Target, a transposase from Bacillus (possibly one domain of it): MKNHTRNSKGQLLQTNKKWSHLKQKQSETVSNWLREAYIEKIKVHNRRVKPREHEDVLEKVMSKIYDREIWIPDYEVEKYYKGKINKWYNKHISLEEKNDKKEQI

Starting binder, a nanobody numbered sequentially along its chain: QVQLQESGGGLVQAGGSLRLSCAASAAILSTYIMGWYRQAPGKERAAAAAADPGGHSRAADSVKGRFTISRDNAKNTVYLQMNSLKPEDTAVYYCAAHPPFSPEIDYWGQGTQVTVSS

Here is the predicted structure of the unmutated complex.
């Protein structure tokens, strides 16, 4: 059982495949899909994304992952996404602040 | 008792085909991601294929192009079609179910033996 991953309750996790095991082109493709869908939600609502909207982003991207037959657990995709959204949000807000200042003048 | 029940395992010659079945409840099939896992002697249990409730499916790289997961909701059954079998596919095959984005498997079947002879 040395190489099986378990949670704190001893249950086997879905698989031992991790985000870091994706081929570089696959990880870049999925990362871009996540970022684009996330930024789209920010643009529509002009605020931080709510929990239901995170679910919408993840569901949309998982459908694309399934269509391209990329083998990665949905849990690993969610983990990666949650680790990136603050960086993506802060970059977007910085760009919007520049645009708002320029437009108001 | 048993929430998932596999059948269809057996002995098959290399290059042959086999279809595994997993009986599940309609409730499980409507909300869970169904998957097939396998464990060869002395190795870790590993994912082979998965299907979401909407019917999208994936196969692990080691079996892509050879294994296809499918479901028949009218029969409350998930299938694993295994083609071009190789001796290294010899394993106990388990049906499993988890909610979307859960890191944990909620239900395991008891397993069915597949043996591929050279």
């Amino acid at each position: 059982m040395k190489n099986h991953t378990r949670n704190s309750k001893g249950q086997l996790l879905q698989t031992n495949k991790k985000w870091s095991h994706l081929k570089q082109k696959q990880s870049e493709t999925v990362s871009n899909w996540l970022r684009e869908a996330y930024i789209e939600k920010i643009k529509v609502h002009n605020r931080r994304v709510k929990p239901r909207e995170h679910e919408d982003v993840l569901e949309k991207v998982m459908s694309k992952i399934y269509d391209r037959e990329i083998w990665i657990p949905d849990y690993e995709v969610e983990k990666y996404y949650k680790g990136k959204i603050n960086k993506w949000y802060n970059k977007h807000i910085s760009l919007e602040e520049k645009n708002d200042k320029k437009e108001q003048i | 008792q048993v929430q998932l029940q596999e059948s269809g395992g057996g002995l098959v010659q290399a290059g042959g085909s086999l279809r595994l079945s997993c009986a599940a409840s309609a409730a499980i099939l409507s909300t869970y991601i169904m998957g097939w896992y396998r464990q060869a002697p002395g190795k870790e249990r590993a994912a082979a294929a998965a299907a979401d409730p909407g019917g999208h499916s994936r196969a692990a790289d080691s079996v892509k192009g050879r294994f296809t997961i499918s479901r028949d909701n009218a029969k409350n059954t998930v299938y694993l079609q295994m083609n071009s079998l190789k001796p290294e596919d010899t394993a106990v095959y388990y049906c499993a179910a988890h909610p979307p984005f859960s890191p944990e498997i909620d239900y395991w079947g008891q397993g069915t033996q597949v043996t591929v002879s050279s």

The target site combines a helical face, including Leu58, Glu59, Met62, Tyr66, Asp74, Tyr75 and Glu78, with loops carrying Gln14 and Trp71. The binder starts with CDR2 against target Tyr66 and Trp71, and CDR3 between the helical face and target Gln14. All structures and outcomes here are model predictions, untested by experiment.

Round 1 makes the CDR3 substitution F101S, which ranks far worse than the start. The binder's phenylalanine lies against target Leu58, Met62, Asp74 and Glu78, and with serine no reliable pose emerges. The small polar side chain probably leaves this patch uncovered.

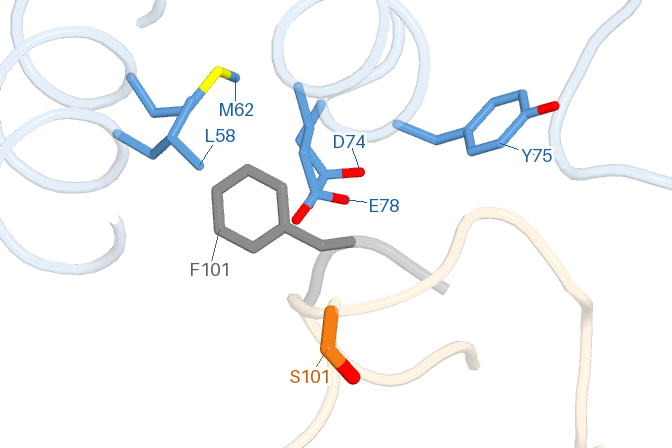
F101S laid onto the earlier pose near target Leu58, Met62 and Asp74, with the old side chain gray, the new one orange and the target blue. Here and below, any dashes link polar atoms that lie close in one sampled model; some don't hold up in repeat predictions, and the text doesn't count them.

Round 2 combines A50L in CDR2 with F101I and S102G in CDR3, and also ranks far worse. Originally, binder Ala50 touches target Trp71 and the Ser102 backbone hydrogen-bonds to target Gln14. The variant cannot be placed with confidence, and no single substitution can be blamed.

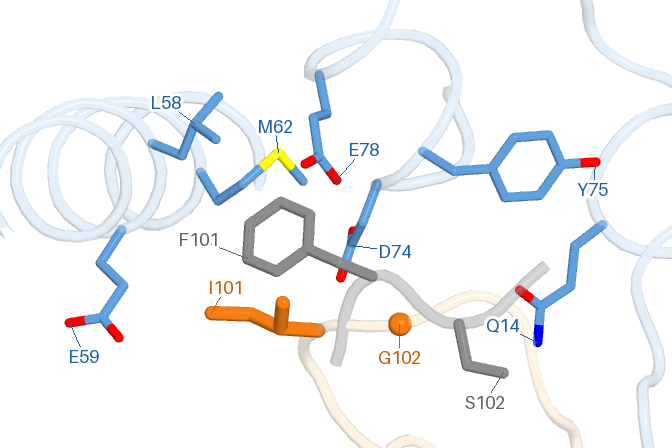
F101I and S102G near target Gln14, Met62 and Asp74.

In round 3, D52R in CDR2 comes out ahead in the prediction. The aspartate only rests on target Tyr66. Arginine keeps that contact, reaches target Met62 and forms salt bridges with target Glu59 and Asp74. A long, positive side chain appears to suit this acidic pair, and the variant becomes the best design so far.

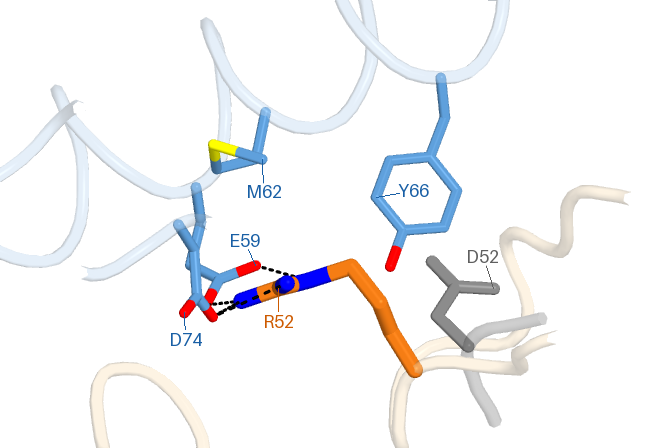
D52R with target Glu59, Met62, Tyr66 and Asp74.

Round 4 tries R52F, which is expected to hurt. Phenylalanine retains only target Tyr66, both salt bridges disappear and the binder shifts. An aromatic ring seems a poor replacement for the charge, so Arg52 stays.

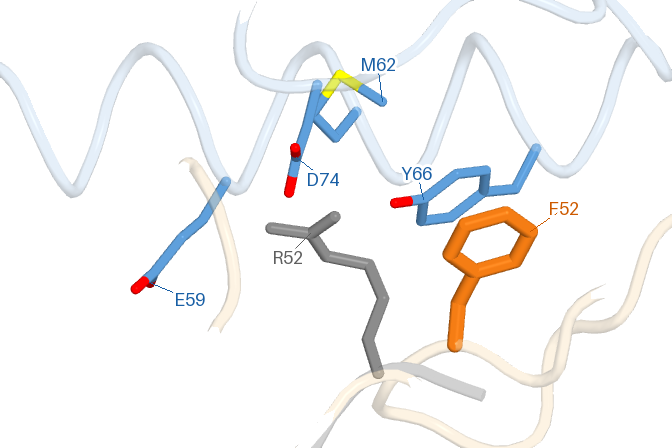
R52F with target Glu59, Tyr66 and Asp74.

R52N, E104P and I105P, in round 5, rank far worse, with no dependable pose. Besides removing Arg52, they disturb two CDR3 residues: Glu104 hydrogen-bonds to target Asn7, and Ile105 pairs its backbone with target Leu12. Proline lacks a backbone NH and restricts loop shape, which may add to the damage.

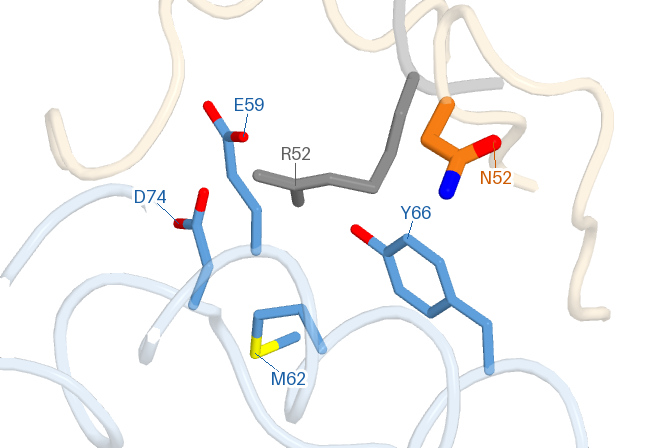
R52N near target Glu59, Met62 and Asp74.

Round 6 introduces R58A in CDR2 with F101L and S102T, and ranks about level with the best design so far. Binder Ala58 still touches target Tyr66 and Trp71, without arginine's hydrogen bond to the target Ile70 backbone. Binder Leu101 keeps most of phenylalanine's contacts but misses target Met62, while Thr102 gives up the bond to target Gln14. Leucine seems tolerable at 101 in this combination, but nothing is carried forward.

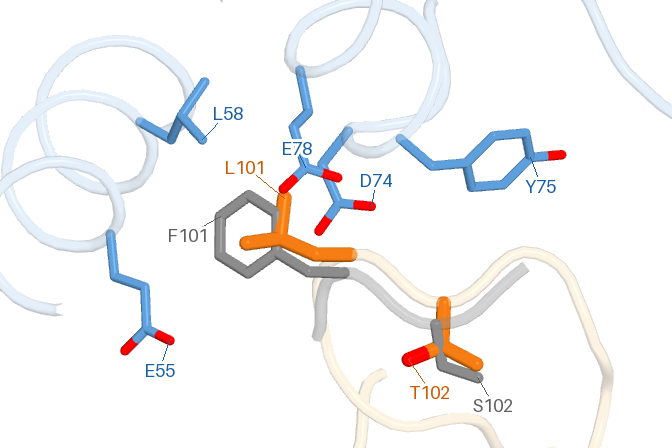
F101L and S102T near target Leu58, Asp74 and Tyr75, with the old binder laid onto the new pose.

With F101Y, P103A and I105Q, round 7 falls far behind in the prediction. Before the change, binder Pro103 sits against target Tyr75, and both it and Ile105 make backbone bonds to the target's N-terminal loop. Afterwards the pose is uncertain. An added hydroxyl at 101 or a looser CDR3 could be responsible.

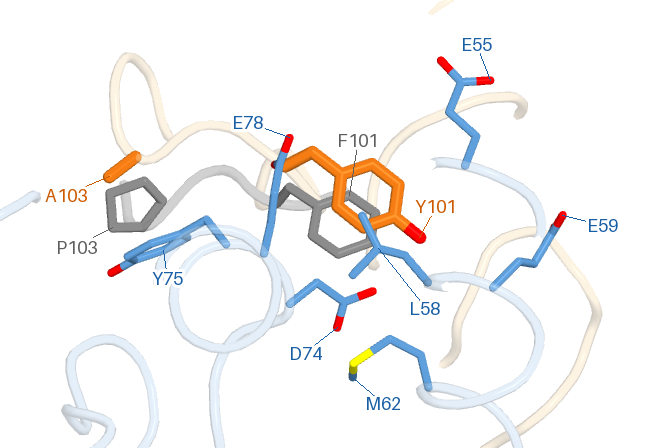
F101Y and P103A near target Met62, Asp74 and Tyr75.

Round 8, R52S, ranks worse. Serine touches target Tyr66 but makes neither salt bridge, and the binder moves. A small polar residue thus loses the same partners as the bulky phenylalanine, pointing to arginine's charge and reach.

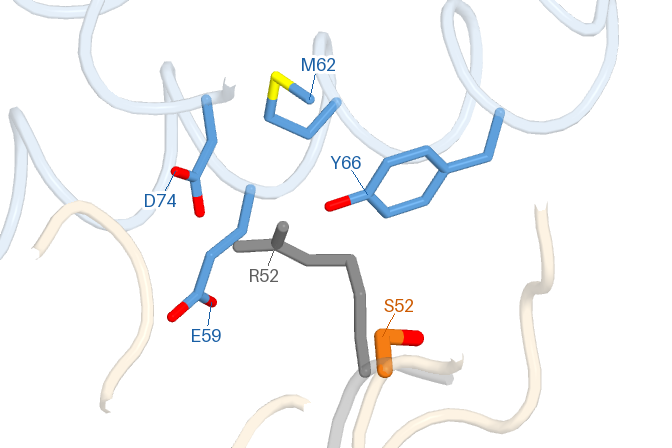
R52S with target Glu59, Tyr66 and Asp74.

Round 9 brings A50W and S57A in CDR2 and P100Y in CDR3, together expected to hurt badly. Binder Ala50 and Ser57 only graze target Tyr66, as Pro100 does target Glu59 and Asp74. The variant has no trustworthy pose, perhaps because there is too little room for the new aromatic rings.

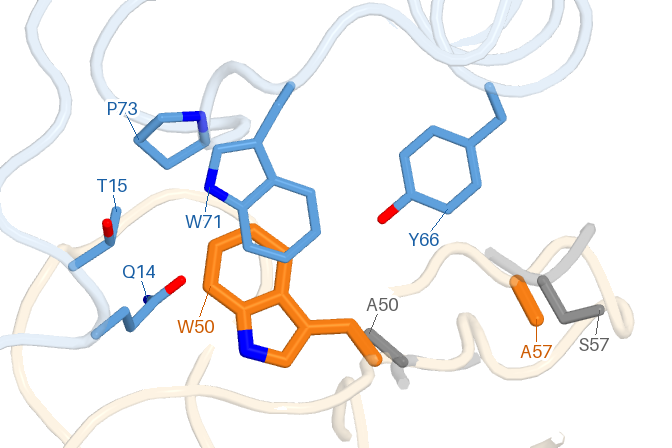
A50W and S57A near target Tyr66 and Trp71.

In round 10, R58M with the CDR3 substitutions H98R and E104I ranks far better. Binder Met58 trades a hydrogen bond for broader packing across target Tyr66, Glu69, Ile70 and Trp71. Where histidine bonded to target Gln14, Arg98 forms a salt bridge with target Asp74 and lies against Tyr75. Binder Ile104 drops the bond to target Asn7 and meets Leu12. Extra hydrophobic contact and a second arginine at the acidic patch are both plausible causes, and all three substitutions are kept.

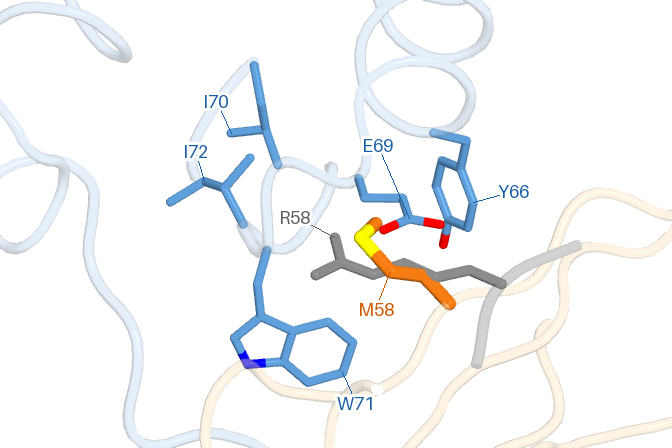
R58M with target Tyr66, Glu69, Ile70 and Trp71.

Round 11 pairs Y32N and I33V in CDR1 with H56L in CDR2, and is expected to help. Binder position 32 has no lasting target contact either way, and 33 still only brushes target Asp74. Leu56 packs against target Ser63 and Tyr66 as histidine did, minus a hydrogen bond to Ser63. These contacts do not explain the gain, but this is now the best design so far.

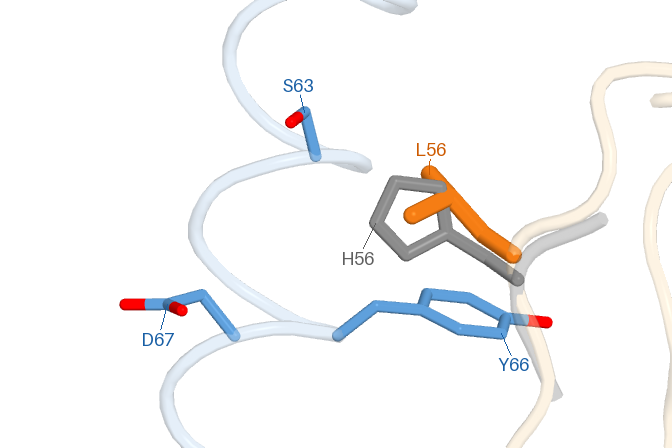
H56L with target Ser63, Tyr66 and Asp67.

R52H, in round 12, comes out behind in the prediction. Histidine holds no steady contact with the target, and the binder shifts. Shorter and mostly neutral, it is presumably unable to bridge target Glu59 and Asp74.

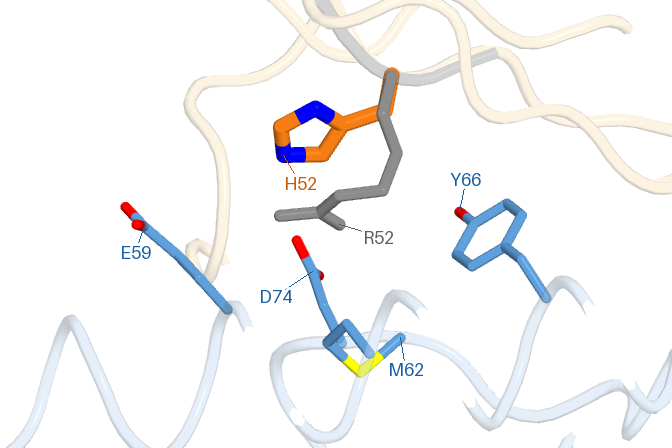
R52H near target Glu59, Tyr66 and Asp74.

Round 13 tests L56R and A59H in CDR2 with S102W, and ranks worse. Binder Arg56 gains a salt bridge with target Asp67, while His59 and Trp102 hardly engage the target. Meanwhile, binder Ala50 leaves target Trp71, Met58 leaves target Glu69, and Ala47 loses its backbone bond to target Asn16. The new charge pair apparently does not offset these losses.

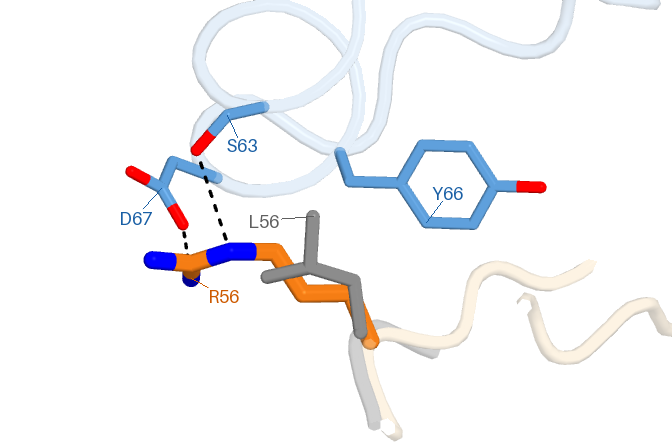
L56R with target Ser63, Tyr66 and Asp67.

The CDR2 substitutions R52L, S57T and M58L of round 14 are expected to hurt substantially. Binder Leu52 keeps only target Tyr66, Thr57 makes no stable contact, and Leu58 misses the target Ile70 that methionine reaches. Losing the salt bridges probably contributes, given the single substitutions at 52.

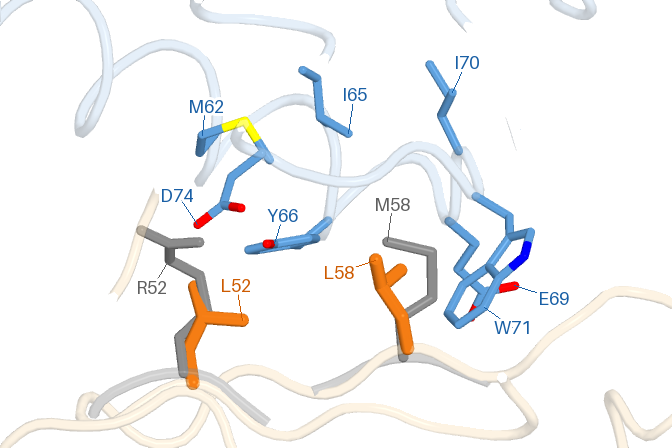
R52L and M58L near target Tyr66, Ile70, Trp71 and Asp74.

Round 15, with R52K, S57R and R98Y, ranks far worse. Although positive, binder Lys52 forms neither salt bridge and touches only target Tyr66. Arg57 remains peripheral, and Tyr98 keeps a hydrogen bond to target Gln14 but loses Asp74 and Tyr75. The binder shifts, with both original arginine links to the acidic patch gone. Arginine's broad guanidinium group may matter beyond its charge.

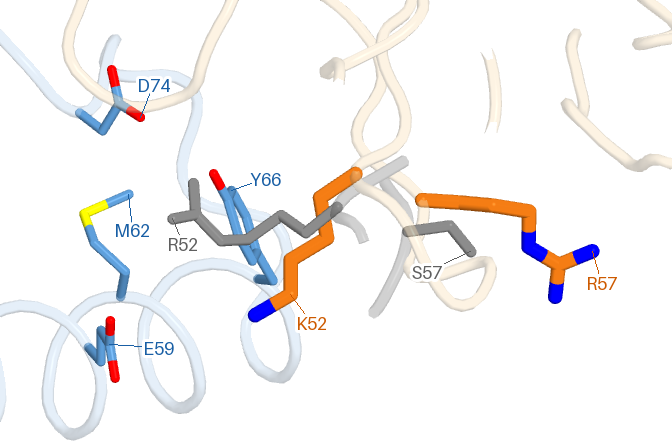
R52K and S57R near target Glu59, Tyr66 and Asp74.

In round 16, A59W alone comes out far behind in the prediction. Like alanine, tryptophan only skims target Trp71. The pose moves, separating binder Met58 from target Glu69 and Ile70, and binder Asp61 from its salt-bridge partner, target Lys17. The bulk seems to displace useful neighbors while adding nothing.

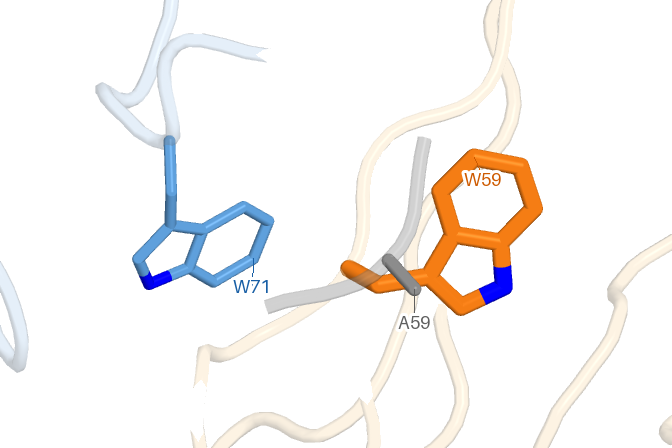
A59W beside target Trp71.

Round 17 joins L56F to I105R and Y107R in CDR3, and ranks far worse. Binder Phe56 meets target Ser63 and Tyr66 just as leucine does. The arginines lose their predecessors' faint contacts with the target's N-terminal region, and the pose shifts. Such small contact changes leave the size of the drop unexplained.

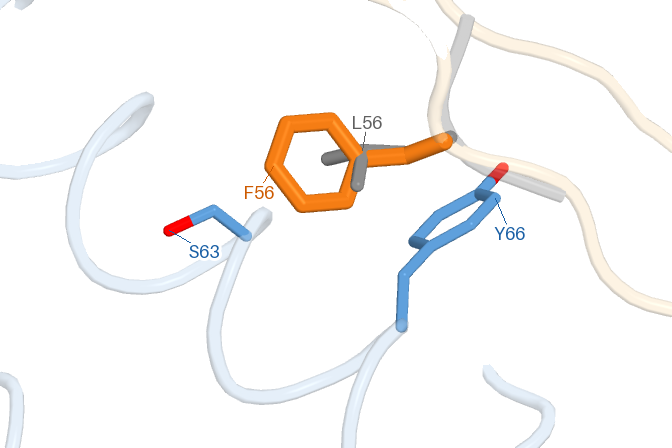
L56F with target Ser63 and Tyr66.

Round 18 restores three starting residues through R52D, R98H and I104E, and is expected to hurt. Binder Asp52 touches only target Tyr66, His98 bonds to target Gln14, and Glu104 regains target Asn7. The binder shifts and recovers several early contacts with Gln14, but these seem not to replace the salt bridges to target Glu59 and Asp74.

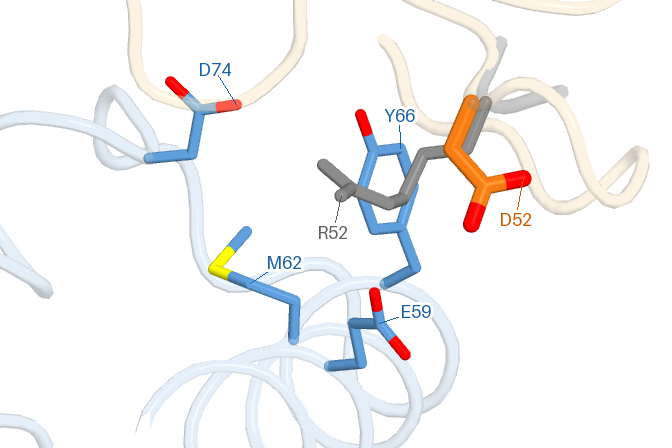
R52D with target Glu59, Tyr66 and Asp74.

The best design overall comes from round 11 and carries Y32N, I33V, D52R, H56L, R58M, H98R and E104I. It ranks far better than the start, with a confidently predicted interface.

Final sequence: QVQLQESGGGLVQAGGSLRLSCAASAAILSTNVMGWYRQAPGKERAAAAAARPGGLSMAADSVKGRFTISRDNAKNTVYLQMNSLKPEDTAVYYCAARPPFSPIIDYWGQGTQVTVSS

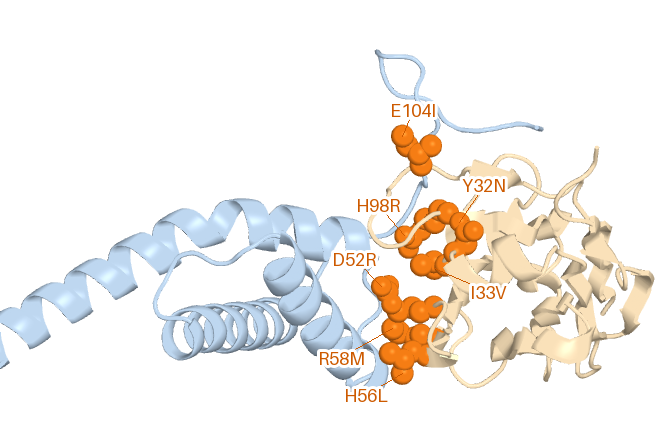
The final complex, with the target pale blue, the binder pale orange and side chains differing from the start as orange spheres.

Against this target, the predictions favor arginine at binder position 52, spanning target Glu59 and Asp74. This is the best-supported preference, since every design replacing it falls behind. They also favor a large hydrophobic residue at 101 over target Leu58 and Met62: phenylalanine, or possibly leucine. Arg98 at target Asp74, Met58 across target Tyr66, Ile70 and Trp71, and Leu56 beside target Ser63 complete the core, though each is supported only in combination with other substitutions.

The predictions disfavor serine at binder position 101 and tryptophan at 59. Less certainly, they argue against enlarging Ala50, putting prolines at 104 and 105, or putting arginines at 105 and 107. The favored binder directs its positive charge at the target's acidic pair and keeps small residues at 50 and 59, near target Trp71.